The starting design was a 126-residue nanobody (VHH) modelled against an acyl carrier protein from Actinomycetes.

Target sequence: MSPSEILTHLTAILVRVAEVDSAAVTADKSFVEDLDVDSLVLVEAVVVAEDEFGVRISDDDMEHISTVGELVGHIERASSSAAGETGPAEAAGVGAGSAGQA

Starting nanobody: DVQLVESGGGLVQAGGSLRVSCAASGRTRGTAAYGWFRQAPGKEREFVAAIIRIGRTTYYADSVKGRFTISRDSAKNTVYLQMNSLKPEDTAVYYCAALEARAGARYNDVDDYDYWGQGTQVTVSS

Every structure and every verdict on binding here was computed, with nothing measured. Numbering runs sequentially along each chain, not by an antibody scheme.

The nanobody sat on a largely helical surface. In CDR2, Ile52 lay against target Ser39 and Leu40, and Ile54 against a hydrophobic patch of target Leu42, Val43, Val46 and Met62. Ala32 in CDR1 and Ala101 in CDR3 also met target Val43. Around this core, binder arginines formed salt bridges: Arg29 with target Glu50, Arg53 and framework Arg72 with target Asp59, and Arg56 with target Glu63. Each mutant carried swaps in the binder and was built on, and compared with, the working design, meaning the best one so far.

## Mutant 1: p.Ala32Leu

Ala32 in CDR1 rested on target Leu40 and Val43. Enlarging it to leucine was predicted to destabilize the complex, and no reliable binding arrangement emerged. Although the neighbours were hydrophobic, there may have been room for little more than a methyl group.

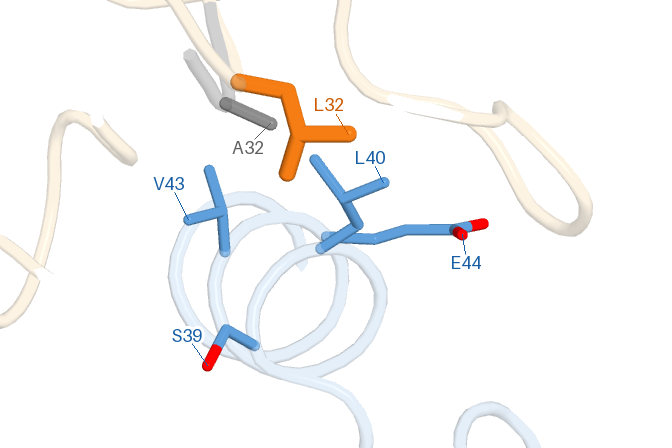
The p.Ala32Leu swap, with the old side chain in gray, the new one in orange, and target Ser39, Leu40, Val43 and Glu44 in blue. These views use one predicted model apiece and draw its polar contacts as dashes; the text goes by what most predictions agree on, which may be fewer bonds.

## Mutant 2: p.Arg53Val + p.Ile54Val

In CDR2, Arg53 paired with target Asp59 and leaned on Met62, while Ile54 covered the hydrophobic patch. Making both valine was expected to enhance affinity greatly, and this became the working design.

Val53 now met target Val43, and Val54 kept the patch while adding target Ile65. Binder Gly55 gained a backbone-to-backbone hydrogen bond with target Met62 and binder Tyr59 a hydrogen bond to target Ser39, though Ala101 eased away from target Val43. The compact pair probably let the loop settle closer, but this mutant could not separate their contributions.

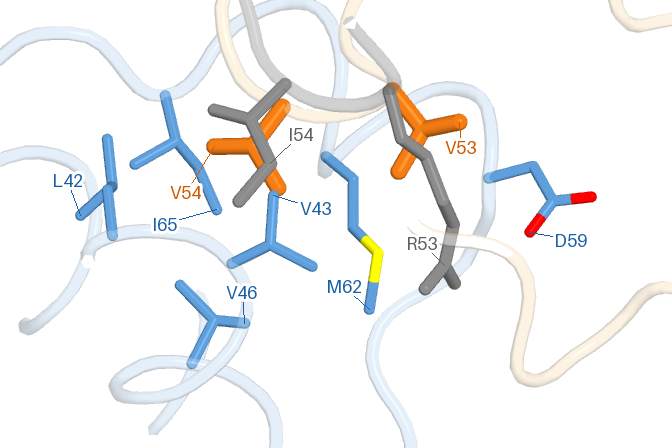
The p.Arg53Val + p.Ile54Val swaps with target Leu42, Val43, Val46, Asp59, Met62 and Ile65.

## Mutant 3: p.Tyr59Ser + p.Ala103Leu

Tyr59 in CDR2 lay against target Ser39 and hydrogen-bonded to it, and Ala103 in CDR3 grazed target Glu44. The calculation strongly disfavored the double swap. Ser59 had no lasting contact, while Leu103 reached target Glu44 and Val48. New hydrogen bonds joined binder Gly55 to target Glu63 and binder Thr57 to target Ser39, and binder Tyr107 settled on target Leu40. Added contacts were no guarantee of a better prediction.

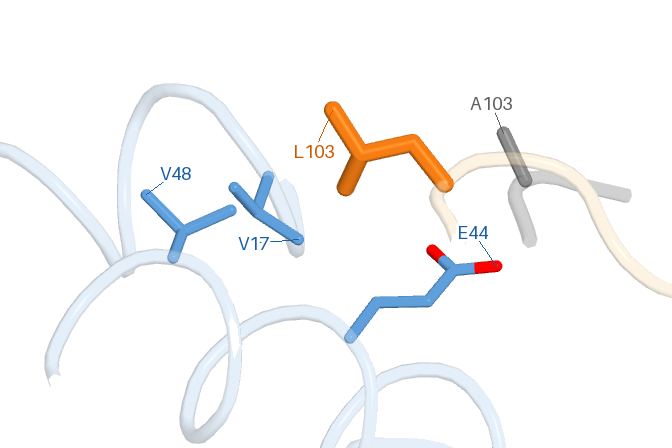
The p.Ala103Leu swap with target Val17, Glu44 and Val48.

## Mutant 4: p.Tyr107Ser

Tyr107 in CDR3 only brushed target Leu40. Serine here was predicted to be very damaging. It nevertheless sat against Leu40, and binder Thr57 gained a hydrogen bond to target Ser39, so the contacts did not explain the loss. The aromatic ring may have supported the shape of CDR3.

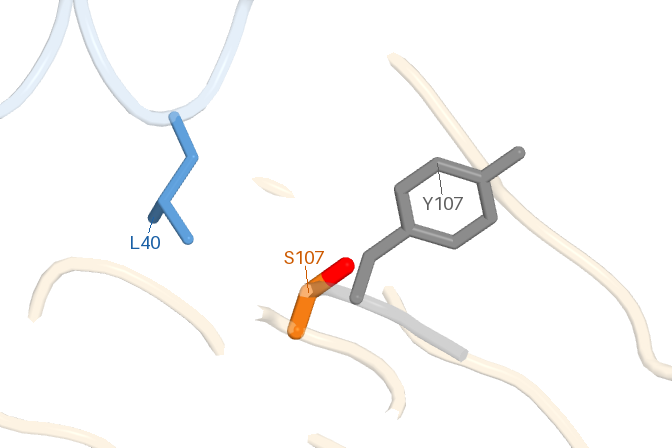
The p.Tyr107Ser swap beside target Leu40.

## Mutant 5: p.Tyr59Trp

Tyr59, the binder's hydrogen-bonding partner for target Ser39, was exchanged for a larger aromatic residue. This was expected to hurt. Trp59 made only glancing contact with Ser39 and lost the hydrogen bond, perhaps because the broader ring fitted this spot less well.

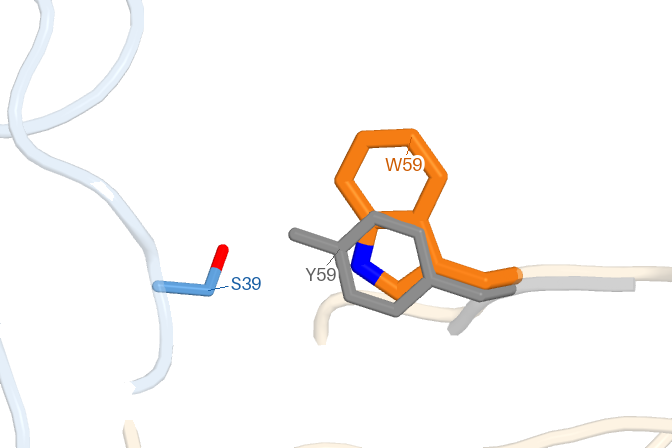
The p.Tyr59Trp swap beside target Ser39.

## Mutant 6: p.Leu99Pro + p.Ala105Lys

Leu99 and Ala105 in CDR3 each made marginal contact with target Leu40. Together the swaps were predicted to destabilize the complex severely, and the nanobody could not be placed with confidence. Proline could have distorted the loop, or lysine could have put a charge against a nonpolar surface, but neither was tested alone.

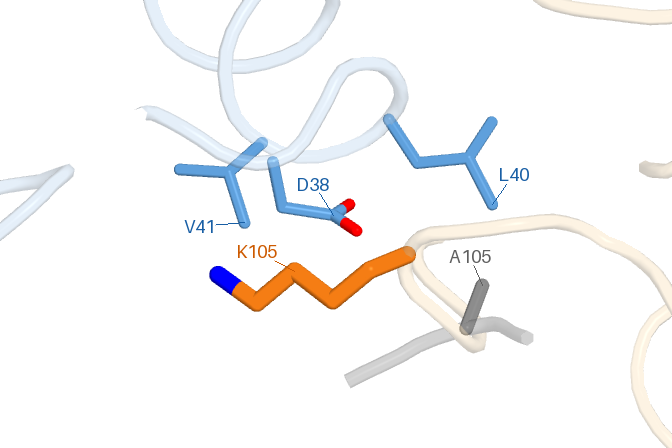
The p.Ala105Lys swap, laid onto the earlier design's pose, with target Asp38, Leu40 and Val41.

## Mutant 7: p.Tyr59Ser

This time binder Tyr59, which engaged target Ser39, became serine with no accompanying swap. A large reduction in affinity was expected. Ser59 again held no consistent contact, so this change alone was enough for a loss like that of mutant 3. Keeping a hydroxyl on a much shorter side chain apparently did not replace tyrosine.

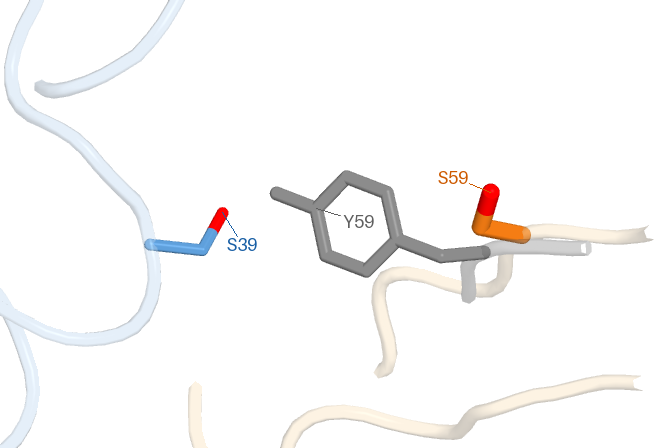
The p.Tyr59Ser swap beside target Ser39.

## Mutant 8: p.Arg29Tyr + p.Val54Leu

Arg29 in CDR1 formed salt bridges with target Glu50 and Asp59, hydrogen-bonded to the backbone of target Ile57, and lay against target Arg56 despite their like charges. Val54 occupied the hydrophobic patch. The pair of swaps was heavily disfavored by the calculation, which gave no trustworthy pose. Lost charge pairing and an altered fit at the patch were both plausible causes.

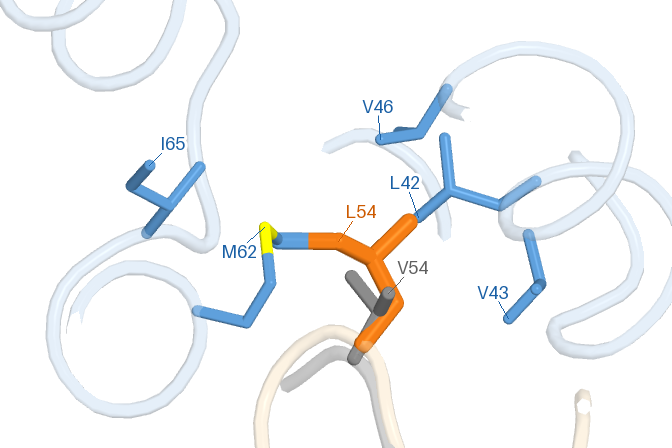
The p.Val54Leu swap with target Leu42, Val43, Val46, Met62 and Ile65.

## Mutant 9: p.Thr57Ile

Thr57 in CDR2 rested against target Ser39. Isoleucine was predicted to be advantageous and was carried into the working design. Binder Ile57 touched the same residue, so no new contact accounted for the gain. It kept threonine's beta branching while adding nonpolar surface, which may have improved local packing.

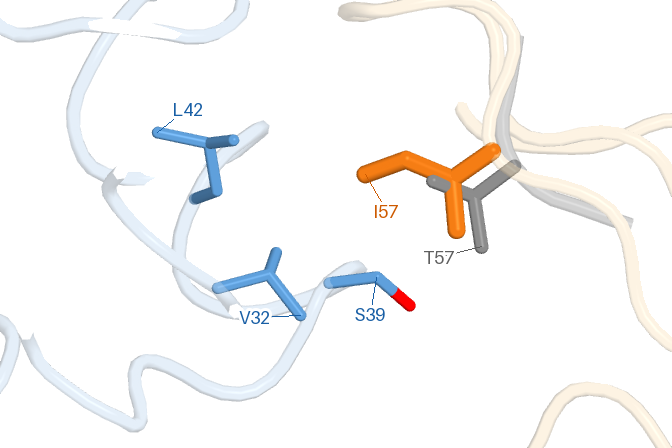
The p.Thr57Ile swap with target Val32, Ser39 and Leu42.

## Mutant 10: p.Ala33Lys

Ala33 in CDR1 was just within reach of target Leu40. Lysine was expected to hurt badly, and the binding arrangement became uncertain. A long, charged side chain was probably hard to accommodate so near a target leucine.

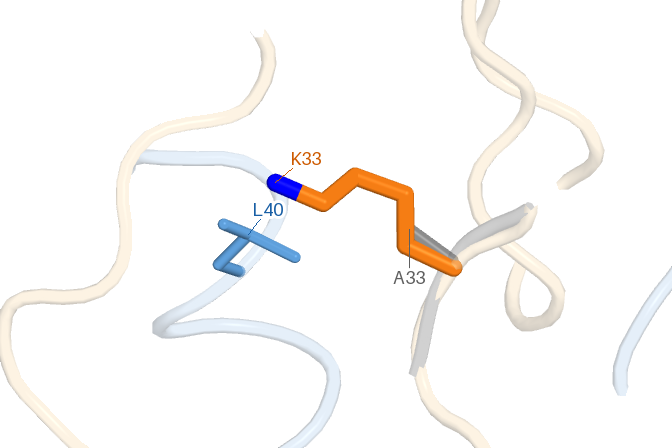
The p.Ala33Lys swap, laid onto the earlier design's pose, with target Leu40.

## Mutant 11: p.Val54Leu

Binder Val54 nestled among target Leu42, Val43, Val46, Met62 and Ile65. Leucine on its own was predicted to destabilize the complex markedly.

Leu54 kept most of the patch but lost target Val43. Farther away, binder Arg29 lost its bonds to target Asp59 and the target Ile57 backbone, while the backbone of binder Ala103 gained a hydrogen bond to target Glu44. Leucine branches one carbon farther out than valine, and that shape may have shifted the whole nanobody.

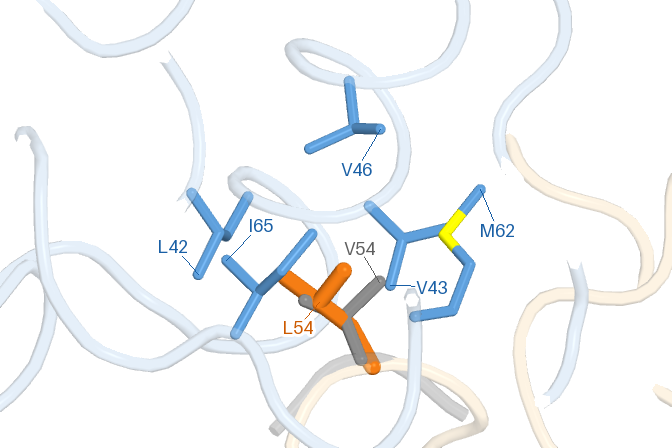
The p.Val54Leu swap among target Leu42, Val43, Val46, Met62 and Ile65.

## Mutant 12: p.Ala32Met + p.Val53Asn

Binder Ala32 and Val53 both leaned on target Val43. The calculation strongly disfavored this combination and found no dependable placement. Extra bulk at position 32 would echo mutant 1, and a polar amide at 53 would suit a valine partner poorly, but the blame could not be divided.

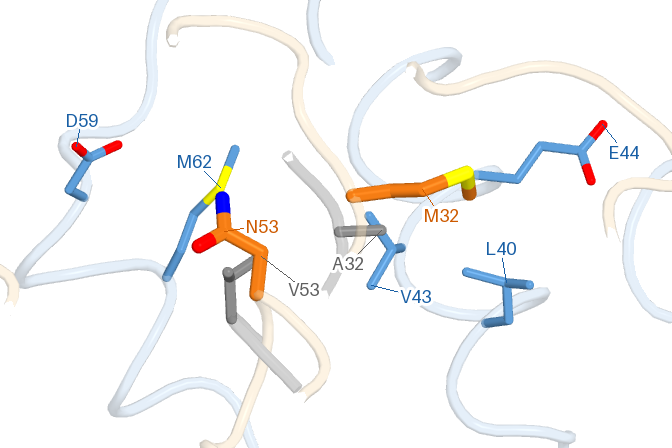
The p.Ala32Met + p.Val53Asn swaps with target Leu40, Val43, Glu44, Asp59 and Met62.

## Mutant 13: p.Arg29Ile

Binder Arg29 linked target Glu50, Asp59 and the Ile57 backbone. Replacing it with isoleucine was expected to reduce affinity sharply. Only a faint contact with target Arg56 remained. The salt bridges and hydrogen bond were probably worth much more than any relief from repulsion between the arginines.

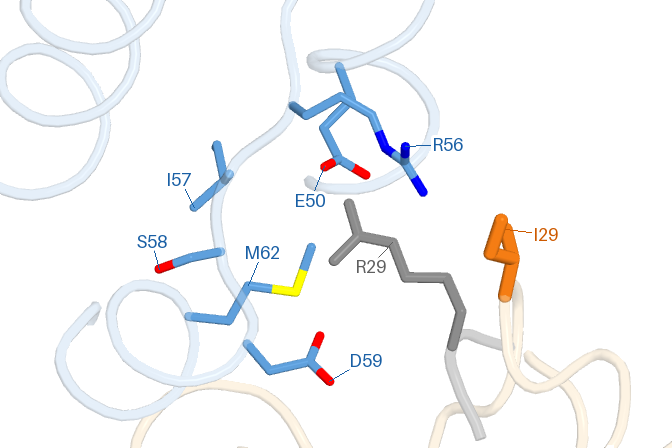
The p.Arg29Ile swap with target Glu50, Arg56, Ile57, Ser58, Asp59 and Met62.

## Mutant 14: p.Ala101Val

In the working design, Ala101 of CDR3 only skimmed target Val43. Valine was predicted to stabilize the complex, and the swap was kept. Val101 lay against target Glu44 and Val47, suggesting that its extra methyl groups filled spare room along the helix.

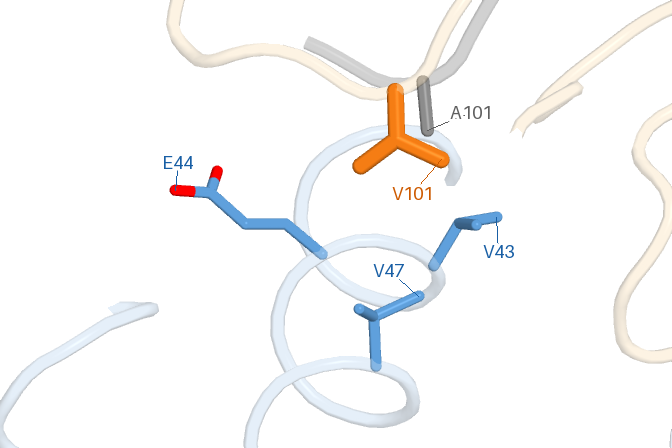
The p.Ala101Val swap with target Val43, Glu44 and Val47.

## Mutant 15: p.Gly55Arg + p.Tyr59Asn

In CDR2, Gly55 shared a backbone hydrogen bond with target Met62, and Tyr59 engaged target Ser39. Changing both was predicted to be highly damaging, with no convincing pose to inspect. Either the loss of glycine's flexibility or the loss of the aromatic ring could have contributed.

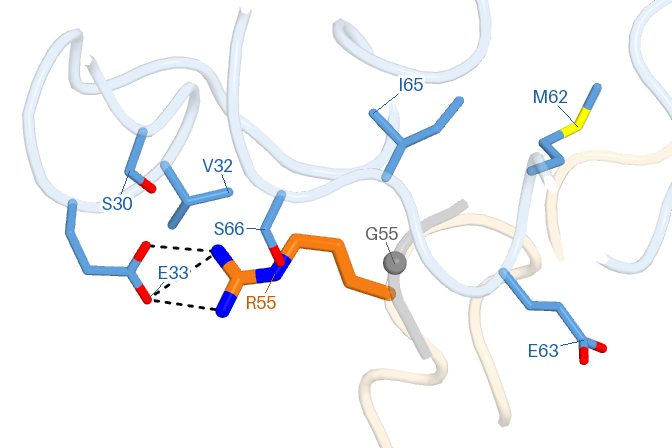
The p.Gly55Arg swap with target Ser30, Val32, Glu33, Met62, Glu63, Ile65 and Ser66.

## Mutant 16: p.Tyr59Pro

Binder Tyr59, still touching and hydrogen-bonded to target Ser39, became proline. The swap was predicted to be tolerated, with about the same result, and the working design kept tyrosine.

Pro59 made no persistent target contact, just like the much poorer serine. Losing the Ser39 interaction therefore could not be the whole explanation at this position. Proline's rigidity may have compensated, or the newly added Ile57 and Val101 may have made the binder less dependent on tyrosine.

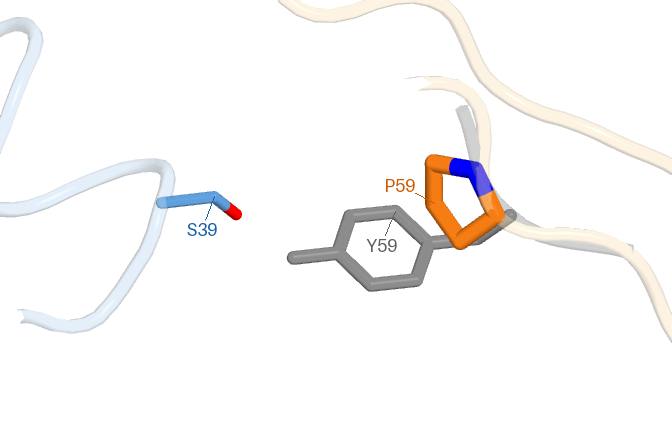
The p.Tyr59Pro swap beside target Ser39.

## Mutant 17: p.Val54Ile

Binder Val54, on the hydrophobic patch, was returned to its original isoleucine. Affinity was expected to stay about the same, and valine was retained. Ile54 touched the same target residues, although binder Tyr59 lost its packing against target Ser39. The patch seemed to accept either beta-branched residue. This also hinted that p.Arg53Val drove the gain in mutant 2, though the background had since changed.

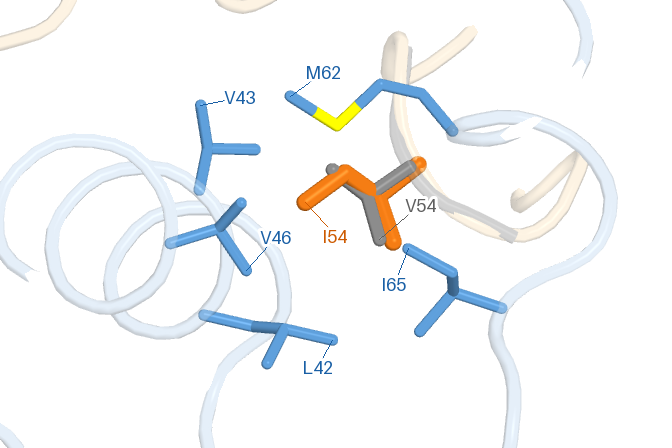
The p.Val54Ile swap with target Leu42, Val43, Val46, Met62 and Ile65.

## Mutant 18: p.Gly55Arg

Binder Gly55, bonded through its backbone to target Met62, was now changed alone. Arginine was strongly disfavored by the calculation.

Arg55 kept that bond, formed a salt bridge with target Glu33, lay against target Ile65 and Ser66, and hydrogen-bonded to Ser66. Meanwhile, binder Val54 lost target Val46. The new contacts looked attractive, so the cost may have come from strain in the loop or poorer seating on the patch.

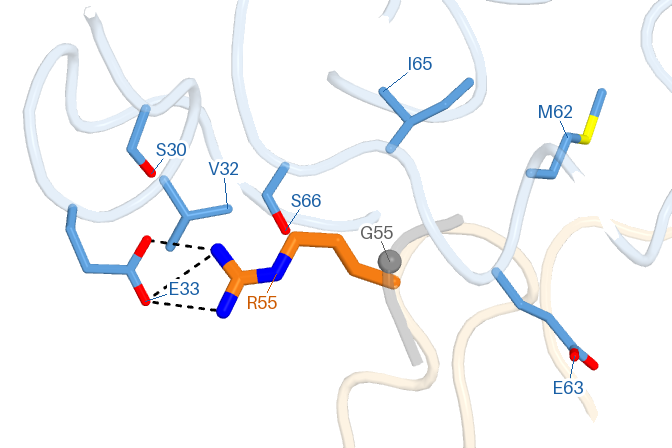
The p.Gly55Arg swap among target Ser30, Val32, Glu33, Met62, Glu63, Ile65 and Ser66.

## The resulting design and what the target wanted

The best design overall was mutant 14, carrying p.Arg53Val + p.Ile54Val + p.Thr57Ile + p.Ala101Val. It was predicted to form a far more favorable complex than the start, and its interface was modelled with confidence.

Final nanobody: DVQLVESGGGLVQAGGSLRVSCAASGRTRGTAAYGWFRQAPGKEREFVAAIIVVGRITYYADSVKGRFTISRDSAKNTVYLQMNSLKPEDTAVYYCAALEVRAGARYNDVDDYDYWGQGTQVTVSS

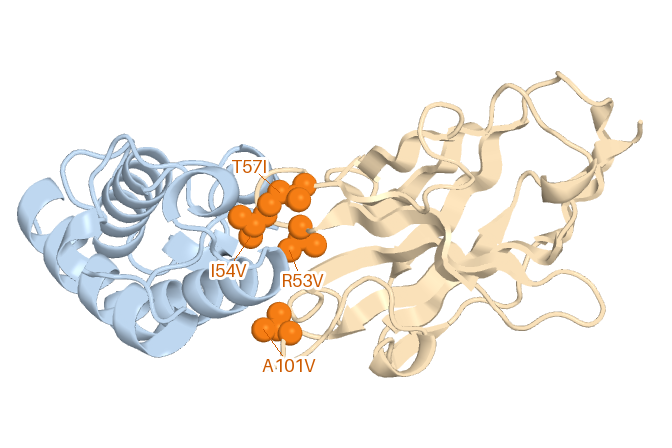
The whole final complex, with the target in pale blue, the binder in pale orange, and side chains that differ from the start as orange spheres.

The predictions favored a compact, nonpolar CDR2 on the target's helical face. That meant Val53 against target Val43, valine or isoleucine at binder position 54 on target Leu42, Val43, Val46, Met62 and Ile65, and Gly55 bonded to the target Met62 backbone. Near target Ser39, they preferred isoleucine to threonine at binder position 57 and supported tyrosine at 59, where proline was the only tolerated replacement tried. In CDR3, they favored Val101 against target Glu44 and Val47, and keeping Tyr107.

At the acidic rim, they favored binder Arg29 pairing with target Glu50 and Asp59. Binder Arg56 and Arg72 also supplied salt bridges, and Ile52 covered target Ser39 and Leu40, though these binder positions were never varied. The changes to avoid, according to the calculation, were bulk at binder position 32, lysine at 33, leucine at 54, arginine at 55, serine or tryptophan at 59, serine at 107 and loss of Arg29. Small, beta-branched side chains that fitted the surface generally fared better than long ones that reached additional partners.